Q: Which surface of the target does this binder cover? The target is the biotin carboxyl carrier protein subunit of acetyl-CoA carboxylase from Bacillota, and the design is a 90-residue minibinder.

Target sequence: MKTYKVTVNDKEYIVKLEEVDANTAVEQPETAAVSANQTSQHAAPVASGNGEVVEAPLQGAILKLFIQPGTEIKMGETVLIIEAMKLENEVVAPRDGVVQEVFVKEGQMVDAEDALYSLV

Starting binder: SSYFKYFFRYNFVLPEEDLPISIGIGELDGEPVAQIYIVRKGYPVRIRYIPEALKETKEFTPEVREKVLKESKEYLKENFGIDFEEIEDQ

The two are predicted to dock like this:
Amino acid sequence: MKTYKVTVNDKEYIVKLEEVDANTAVEQPETAAVSANQTSQHAAPVASGNGEVVEAPLQGAILKLFIQPGTEIKMGETVLIIEAMKLENEVVAPRDGVVQEVFVKEGQMVDAEDALYSLV
Amino acid sequence: SSYFKYFFRYNFVLPEEDLPISIGIGELDGEPVAQIYIVRKGYPVRIRYIPEALKETKEFTPEVREKVLKESKEYLKENFGIDFEEIEDQ
């Protein structure tokens, strides 16, 4: 099939495009990043506190916030929504846990890598 | 609550992360939508939108699929700094 050079943060990858007719099982999209293990192996490094800090993946406005301190979340659940260029970007829980702190409010503008919430 | 069911998808599997970037067309609560699924520094992001190509037709022809792919790639470039350059087929 088609081959692409995909550039992410100045790193280049040679990637094959796979087309899949998925009228049945969703193989990767809903949990592709975290599908195998909940053991937080892919969690980003944390900067502060006793919990893991989850950072904004892109710049935008906090459109909806579904968590508060003490909220129990499950891997794959939408935790909040960031609006960018008129599209809603659902920030998904990277693992099961309990929200420790929330550093943002609905309506707040964030930049990429800004702290959103912490998770224990 | 809401669920997403693909009609088709494109997977880009990045070797270093062993995770795909997925772009596809599916159904959310009975409405046809495009979905982008990526992982950014270990944090999954899910984007669902009504693609321009589906405003003109409800047929999922190869042409419509390519337009959805192009539109999604443009969004990823603008908002996530992910650039796609098609090269010779292998």

A: It mainly covers two regions, pairing backbone to backbone with both. One is the target's N-terminal strands, from Lys2 to about Val20. The other includes the target's Glu52 to Leu58 and Ala84 to Pro94. All structures here are predicted, and the outcomes are computed from them rather than measured.

Q: What happens with Leu19Tyr and Arg46Trp, in the binder's second and fourth strands?

A: This candidate scores far below the starting design. Leu19 has no steady partner, but Arg46 forms salt bridges with the target's Glu30 and Glu90 and hydrogen bonds to its Thr78. Tryptophan cannot supply that charge, a plausible cause, though the new complex is too uncertain to interpret.

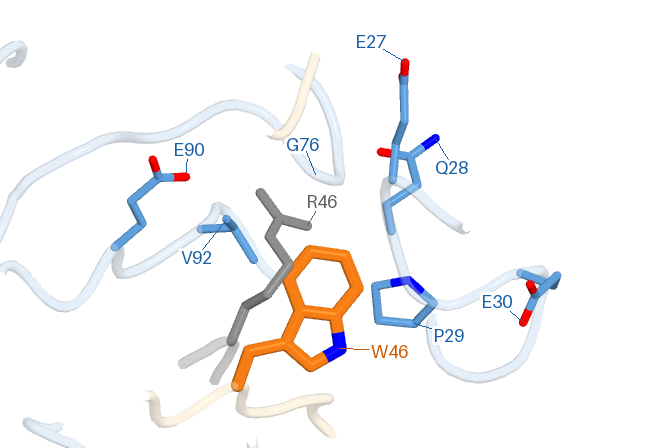
Arg46Trp, with the old side chain gray, the new one orange, and target residues including Glu30, Glu90 and Val92 blue. Only one of the repeated predictions is pictured each time, with dashes for its possible hydrogen bonds; the text goes by what most predictions agree on, which may be fewer bonds.

Q: And Asn11His, in the first strand?

A: It scores level with the incumbent, the best design so far. Both residues hydrogen bond to the target's Glu18 through the backbone, which needs no particular side chain.

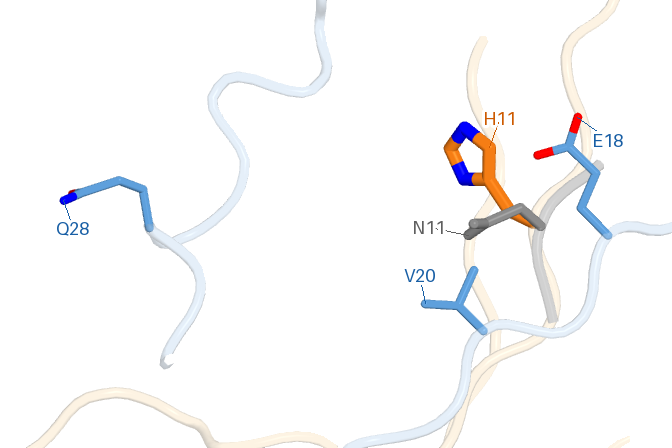
Asn11His beside target Glu18, Val20 and Gln28.

Q: How about Arg9Asp, in the same strand?

A: The score hardly moves. The backbone bond to the target's Val20 survives the charge reversal, suggesting that charge matters little here.

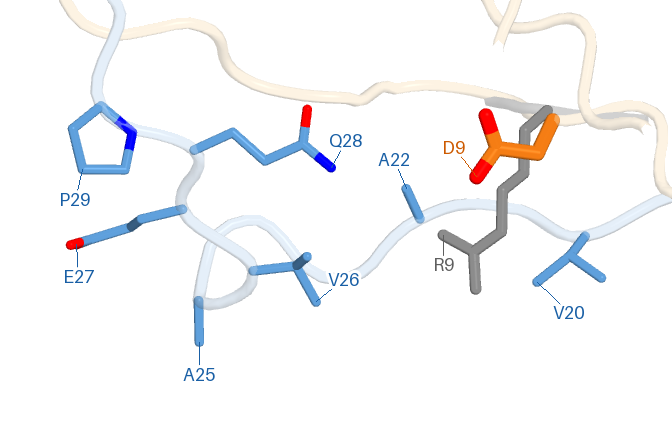
Arg9Asp with target Val20, Ala22 and Ala25 through Pro29.

Q: What does the loop swap Tyr6Ser do?

A: It roughly ties the incumbent. Tyrosine only grazes the target's Ala22 and Val26, and serine grazes Ala22. Binder Arg48 loses its salt bridge to target Glu30 at no evident cost.

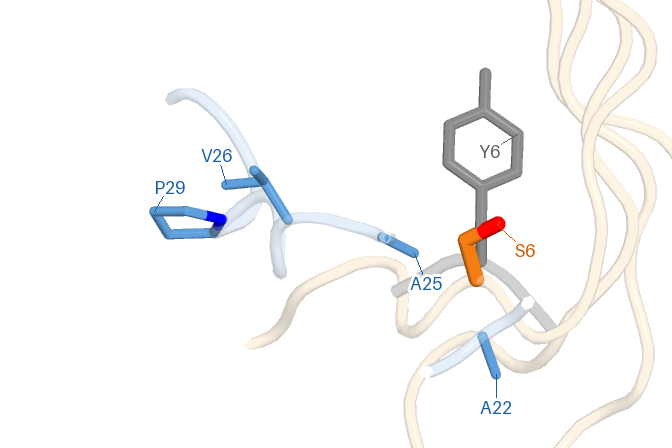
Tyr6Ser near target Ala22, Ala25, Val26 and Pro29.

Q: And Leu19Phe on its own?

A: That also scores level. Neither side chain steadily engages the target. Tolerance of a ring here points toward Arg46Trp as the trouble in the first candidate.

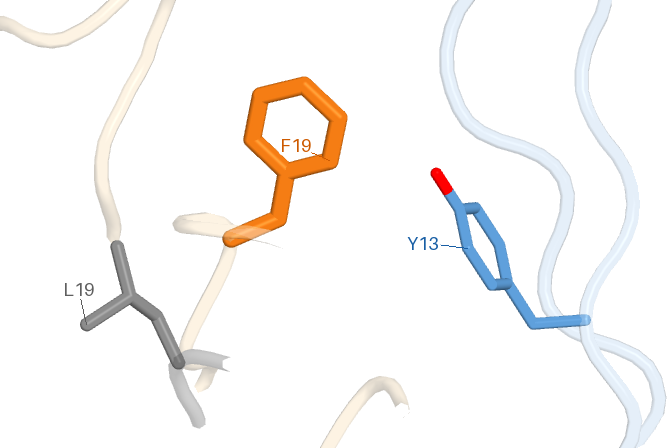
Leu19Phe and target Tyr13, with the old binder overlaid on the new pose.

Q: What about Glu88Tyr, in the binder's tail?

A: There is no real change in score. Glutamate just brushes the target's Thr3, and tyrosine finds no lasting partner.

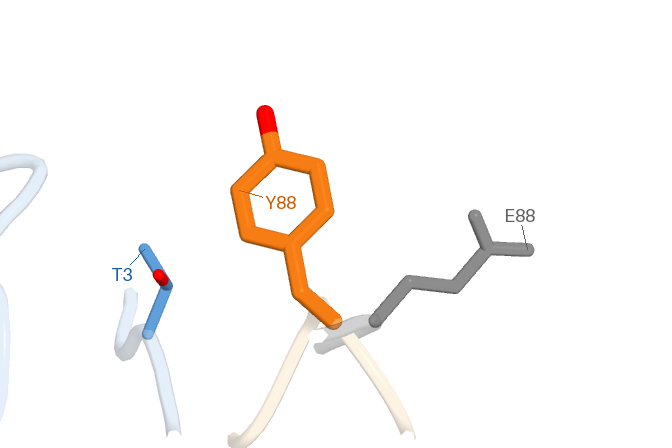
Glu88Tyr beside target Thr3.

Q: How does Lys73Ile, in the helix, fare?

A: It comes out even, so the starting design remains the incumbent. A hydrogen bond to the target's Tyr4 gives way to nonpolar contact with the same residue, apparently a fair trade.

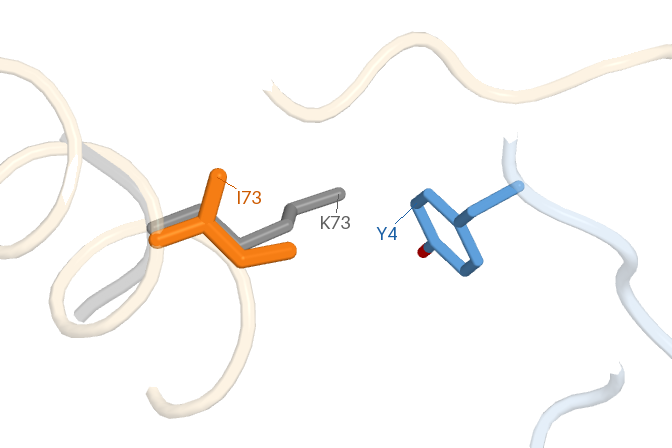
Lys73Ile beside target Tyr4.

Q: And Pro20Tyr, in the second strand?

A: This candidate scores above the incumbent and replaces it. Proline makes no steady contact, whereas the larger tyrosine reaches the target's Ala33 and Asn37. Binder Glu17 also gains contact with target Val8 and Tyr13. The added surface seems to outweigh losses such as the salt bridge from binder Lys41 to target Glu113.

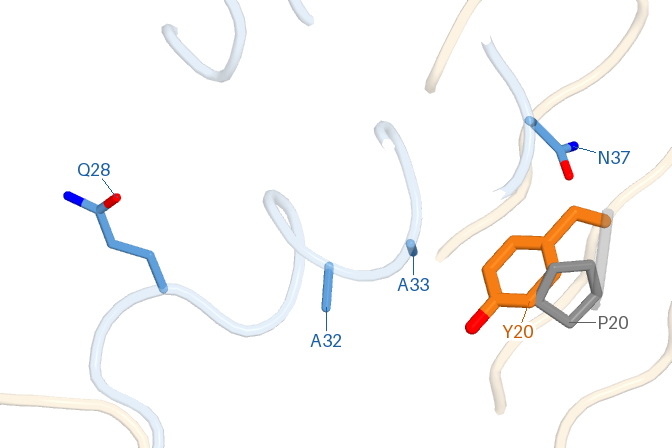
Pro20Tyr with target Gln28, Ala32, Ala33 and Asn37.

Q: With Tyr20 kept, what comes of Val13Ala, Val45Asn and Phe80Tyr?

A: Together they score level. Binder position 13 only skims the target's Val15 either way. In the fourth strand, Asn45 keeps valine's contact with target Pro57 but loses target Asn89. On the helix, Tyr80 still rests against the target's Pro57 and Leu58 and adds a hydrogen bond to Asn89, perhaps compensating.

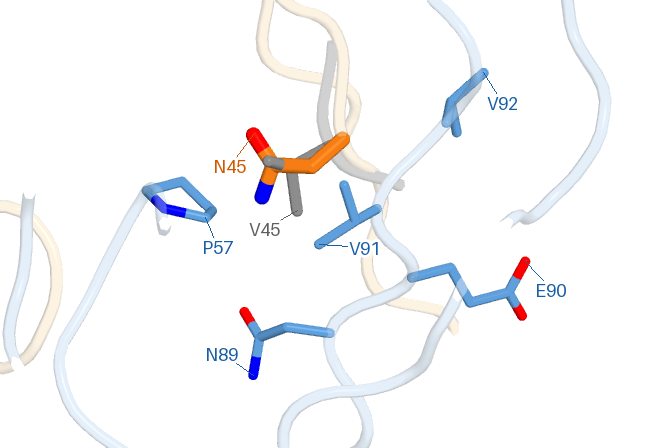
Val45Asn with target Pro57 and Asn89 through Val92.

Q: What about Val39Tyr, Arg46Met and Asp83Tyr, all in strands?

A: The score falls far below the incumbent's, and no reliable placement emerges. Before the swaps, Val39 lightly meets the target's Ala33 and Asn37, and Asp83 pairs with the backbone of its Thr7. Neutral methionine cannot keep Arg46's salt bridges, but either new ring could share the blame.

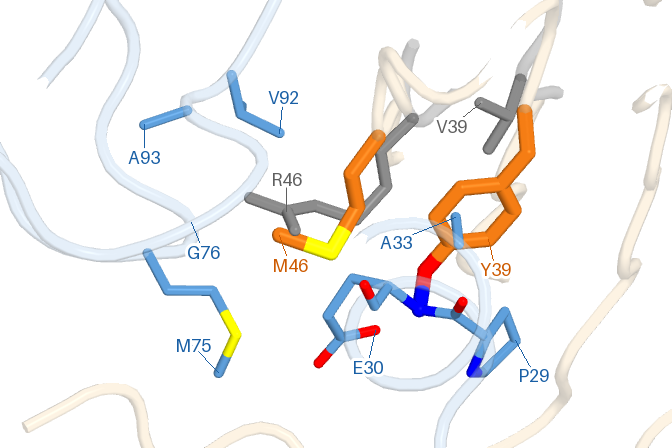
Arg46Met and Val39Tyr amid target residues including Glu30, Ala33 and Val92.

Q: And Arg9Tyr with Tyr43Arg?

A: The pair roughly matches the incumbent. Tyr9 spreads onto the target's Ala22, Ala25 and Pro29 and hydrogen bonds to its Glu27 backbone. In the fourth strand, Arg43 turns a hydrogen bond with target Glu52 into a salt bridge but gives up target Pro94. Gains and losses may cancel.

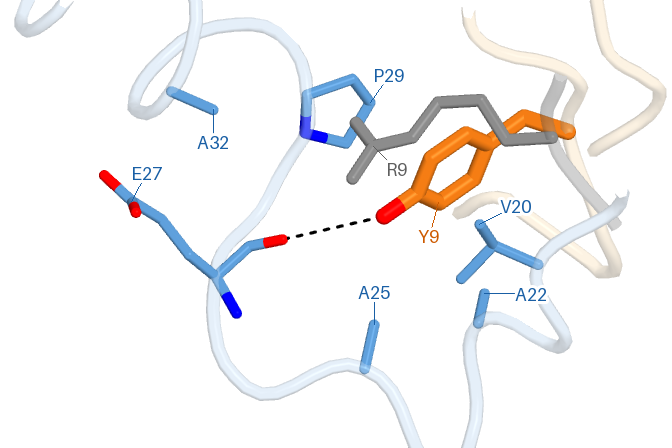
Arg9Tyr with target residues including Val20, Ala22, Ala25, Glu27 and Pro29.

Q: How do Tyr10His, Tyr43Leu and Phe80Gln fare?

A: They score far below the incumbent. His10 keeps the contacts with target Leu17 and Glu19, but Leu43 loses target Glu52 and Pro94. Polar Gln80 scarcely reaches the target's Pro57 and Leu58, which phenylalanine covers, and binder Tyr75 loses contacts too. Removing the rings at 43 and 80 is a likely cause, though neither swap is isolated.

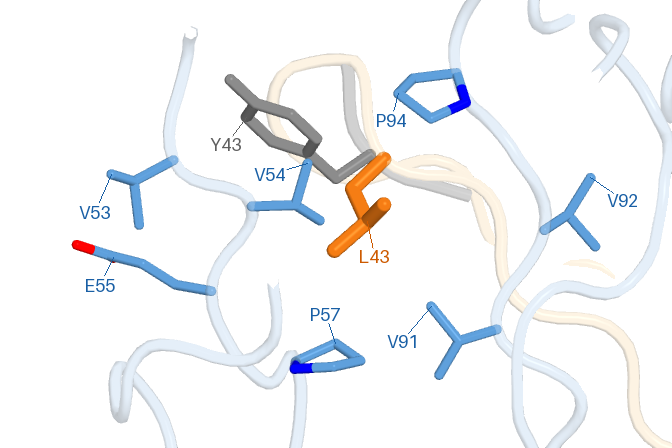
Tyr43Leu with target residues including Val54, Pro57 and Pro94.

Q: What of Glu16Tyr, Arg46Ser and Asp83Met?

A: This candidate also lands far below. Tyr16, in a loop, still lies against the target's Tyr13, and Met83 retains the backbone bond to its Thr7. Short Ser46 loses arginine's salt bridges and hydrogen bonds, making it the main suspect.

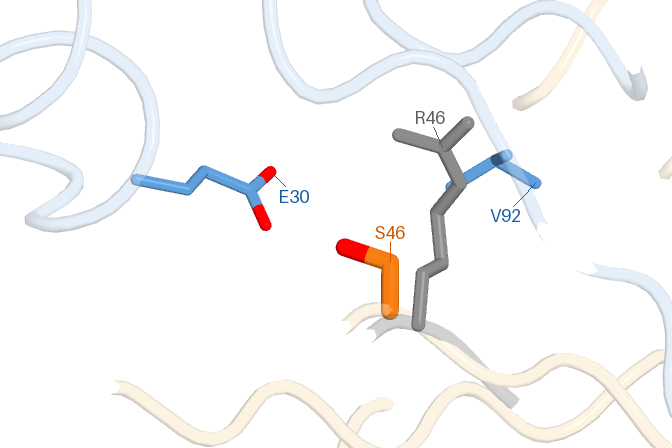
Arg46Ser near target Glu30 and Val92, with the old binder overlaid on the new pose.

Q: And Pro44Glu with Arg46Glu, both in the fourth strand?

A: They put the score far below the incumbent's. Both keep their backbone bonds, but Glu44 loses proline's contact with target Pro94, and Glu46 sets a negative charge beside target Glu90. Repulsion in place of salt bridges probably hurts.

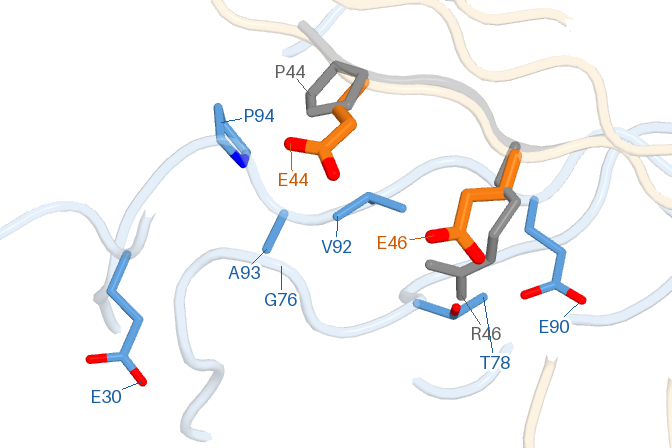
Arg46Glu and Pro44Glu with target residues including Glu30, Thr78, Glu90 and Pro94.

Q: What happens with Phe7Lys and Phe8Tyr, in the first strand?

A: The candidate scores above the incumbent, and both swaps carry forward. Position 7 only brushes the target's Ala22 either way, while position 8 shifts its faint contact from target Val20 and Ala22 to Glu19. Binder Asn11 gains contact with Val20. These small changes do not clearly explain the gain.

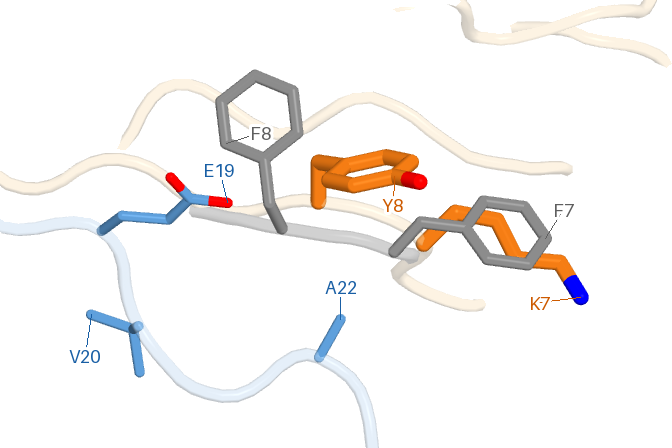
Phe8Tyr and Phe7Lys near target Glu19, Val20 and Ala22.

Q: How about Arg9Tyr, Pro44Ser and Arg46Glu?

A: That combination scores far below the new incumbent. Tyr9 again bonds to the target's Glu27 backbone, but Ser44 sheds proline's nonpolar contacts. Glu46 loses the hydrogen bond to target Thr78 and faces the like charge of target Glu90. The fourth-strand losses probably dominate.

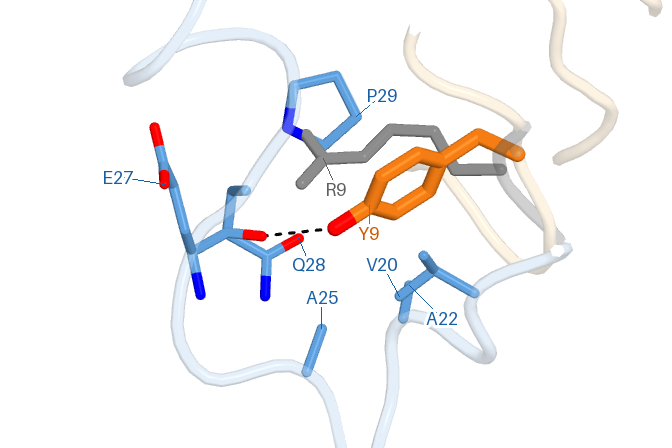
Arg9Tyr with target residues including Val20, Ala22, Glu27 and Pro29.

Q: And Val33Ala, Ile50Leu and Lys73Ile?

A: They score above the incumbent and are kept. Loop positions 33 and 50 have no steady target contact before or after. Ile73 stays against the target's Tyr4 without lysine's hydrogen bond. Lys73Ile alone scores level in the starting design, and the contacts leave this gain unexplained.

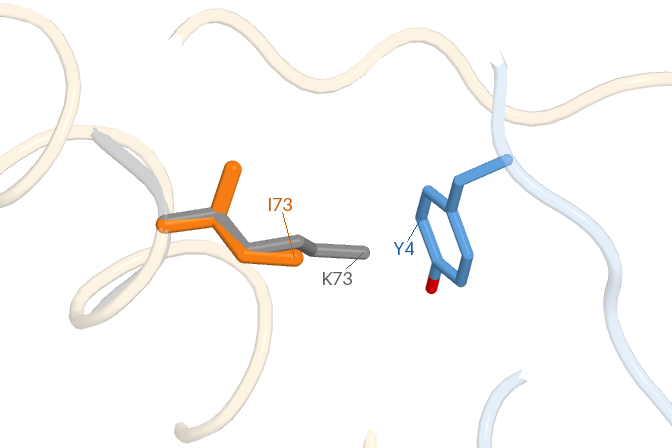
Lys73Ile next to target Tyr4.

Q: Which design is best overall?

A: The one carrying Phe7Lys, Phe8Tyr, Pro20Tyr, Val33Ala, Ile50Leu and Lys73Ile. It scores far above the start, with a confidently predicted interface.

Final binder: SSYFKYKYRYNFVLPEEDLYISIGIGELDGEPAAQIYIVRKGYPVRIRYLPEALKETKEFTPEVREKVLKESIEYLKENFGIDFEEIEDQ

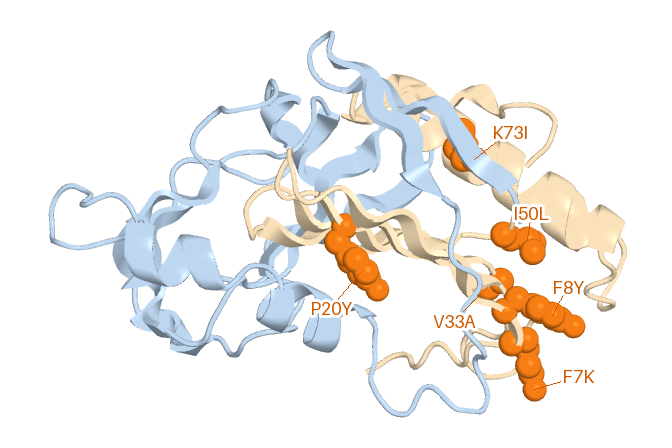
The final complex, with the target pale blue, the binder pale orange and side chains that differ from the start as orange spheres.

Q: What does this target want from a binder?

A: The predictions favor strand pairing along the target's Thr3 to Thr7, Glu18 to Val20, and Glu90 to Val92. Among binder side chains, they point most consistently to Arg46, facing target Glu30 and Glu90. Every candidate replacing it scores far lower, although each carries other swaps too.

They also favor an aromatic ring at binder position 80 over target Pro57 and Leu58, tyrosine or arginine at 43 to bond with target Glu52, and tyrosine at 20 to reach the target helix around Ala33. Binder Phe12 and Phe84 cover target Tyr4, though neither is varied, while positions 9, 11 and 88 tolerate the single swaps tried. The changes to avoid appear to be a neutral or acidic residue at 46, and a nonpolar residue at 43 combined with a polar, ringless one at 80.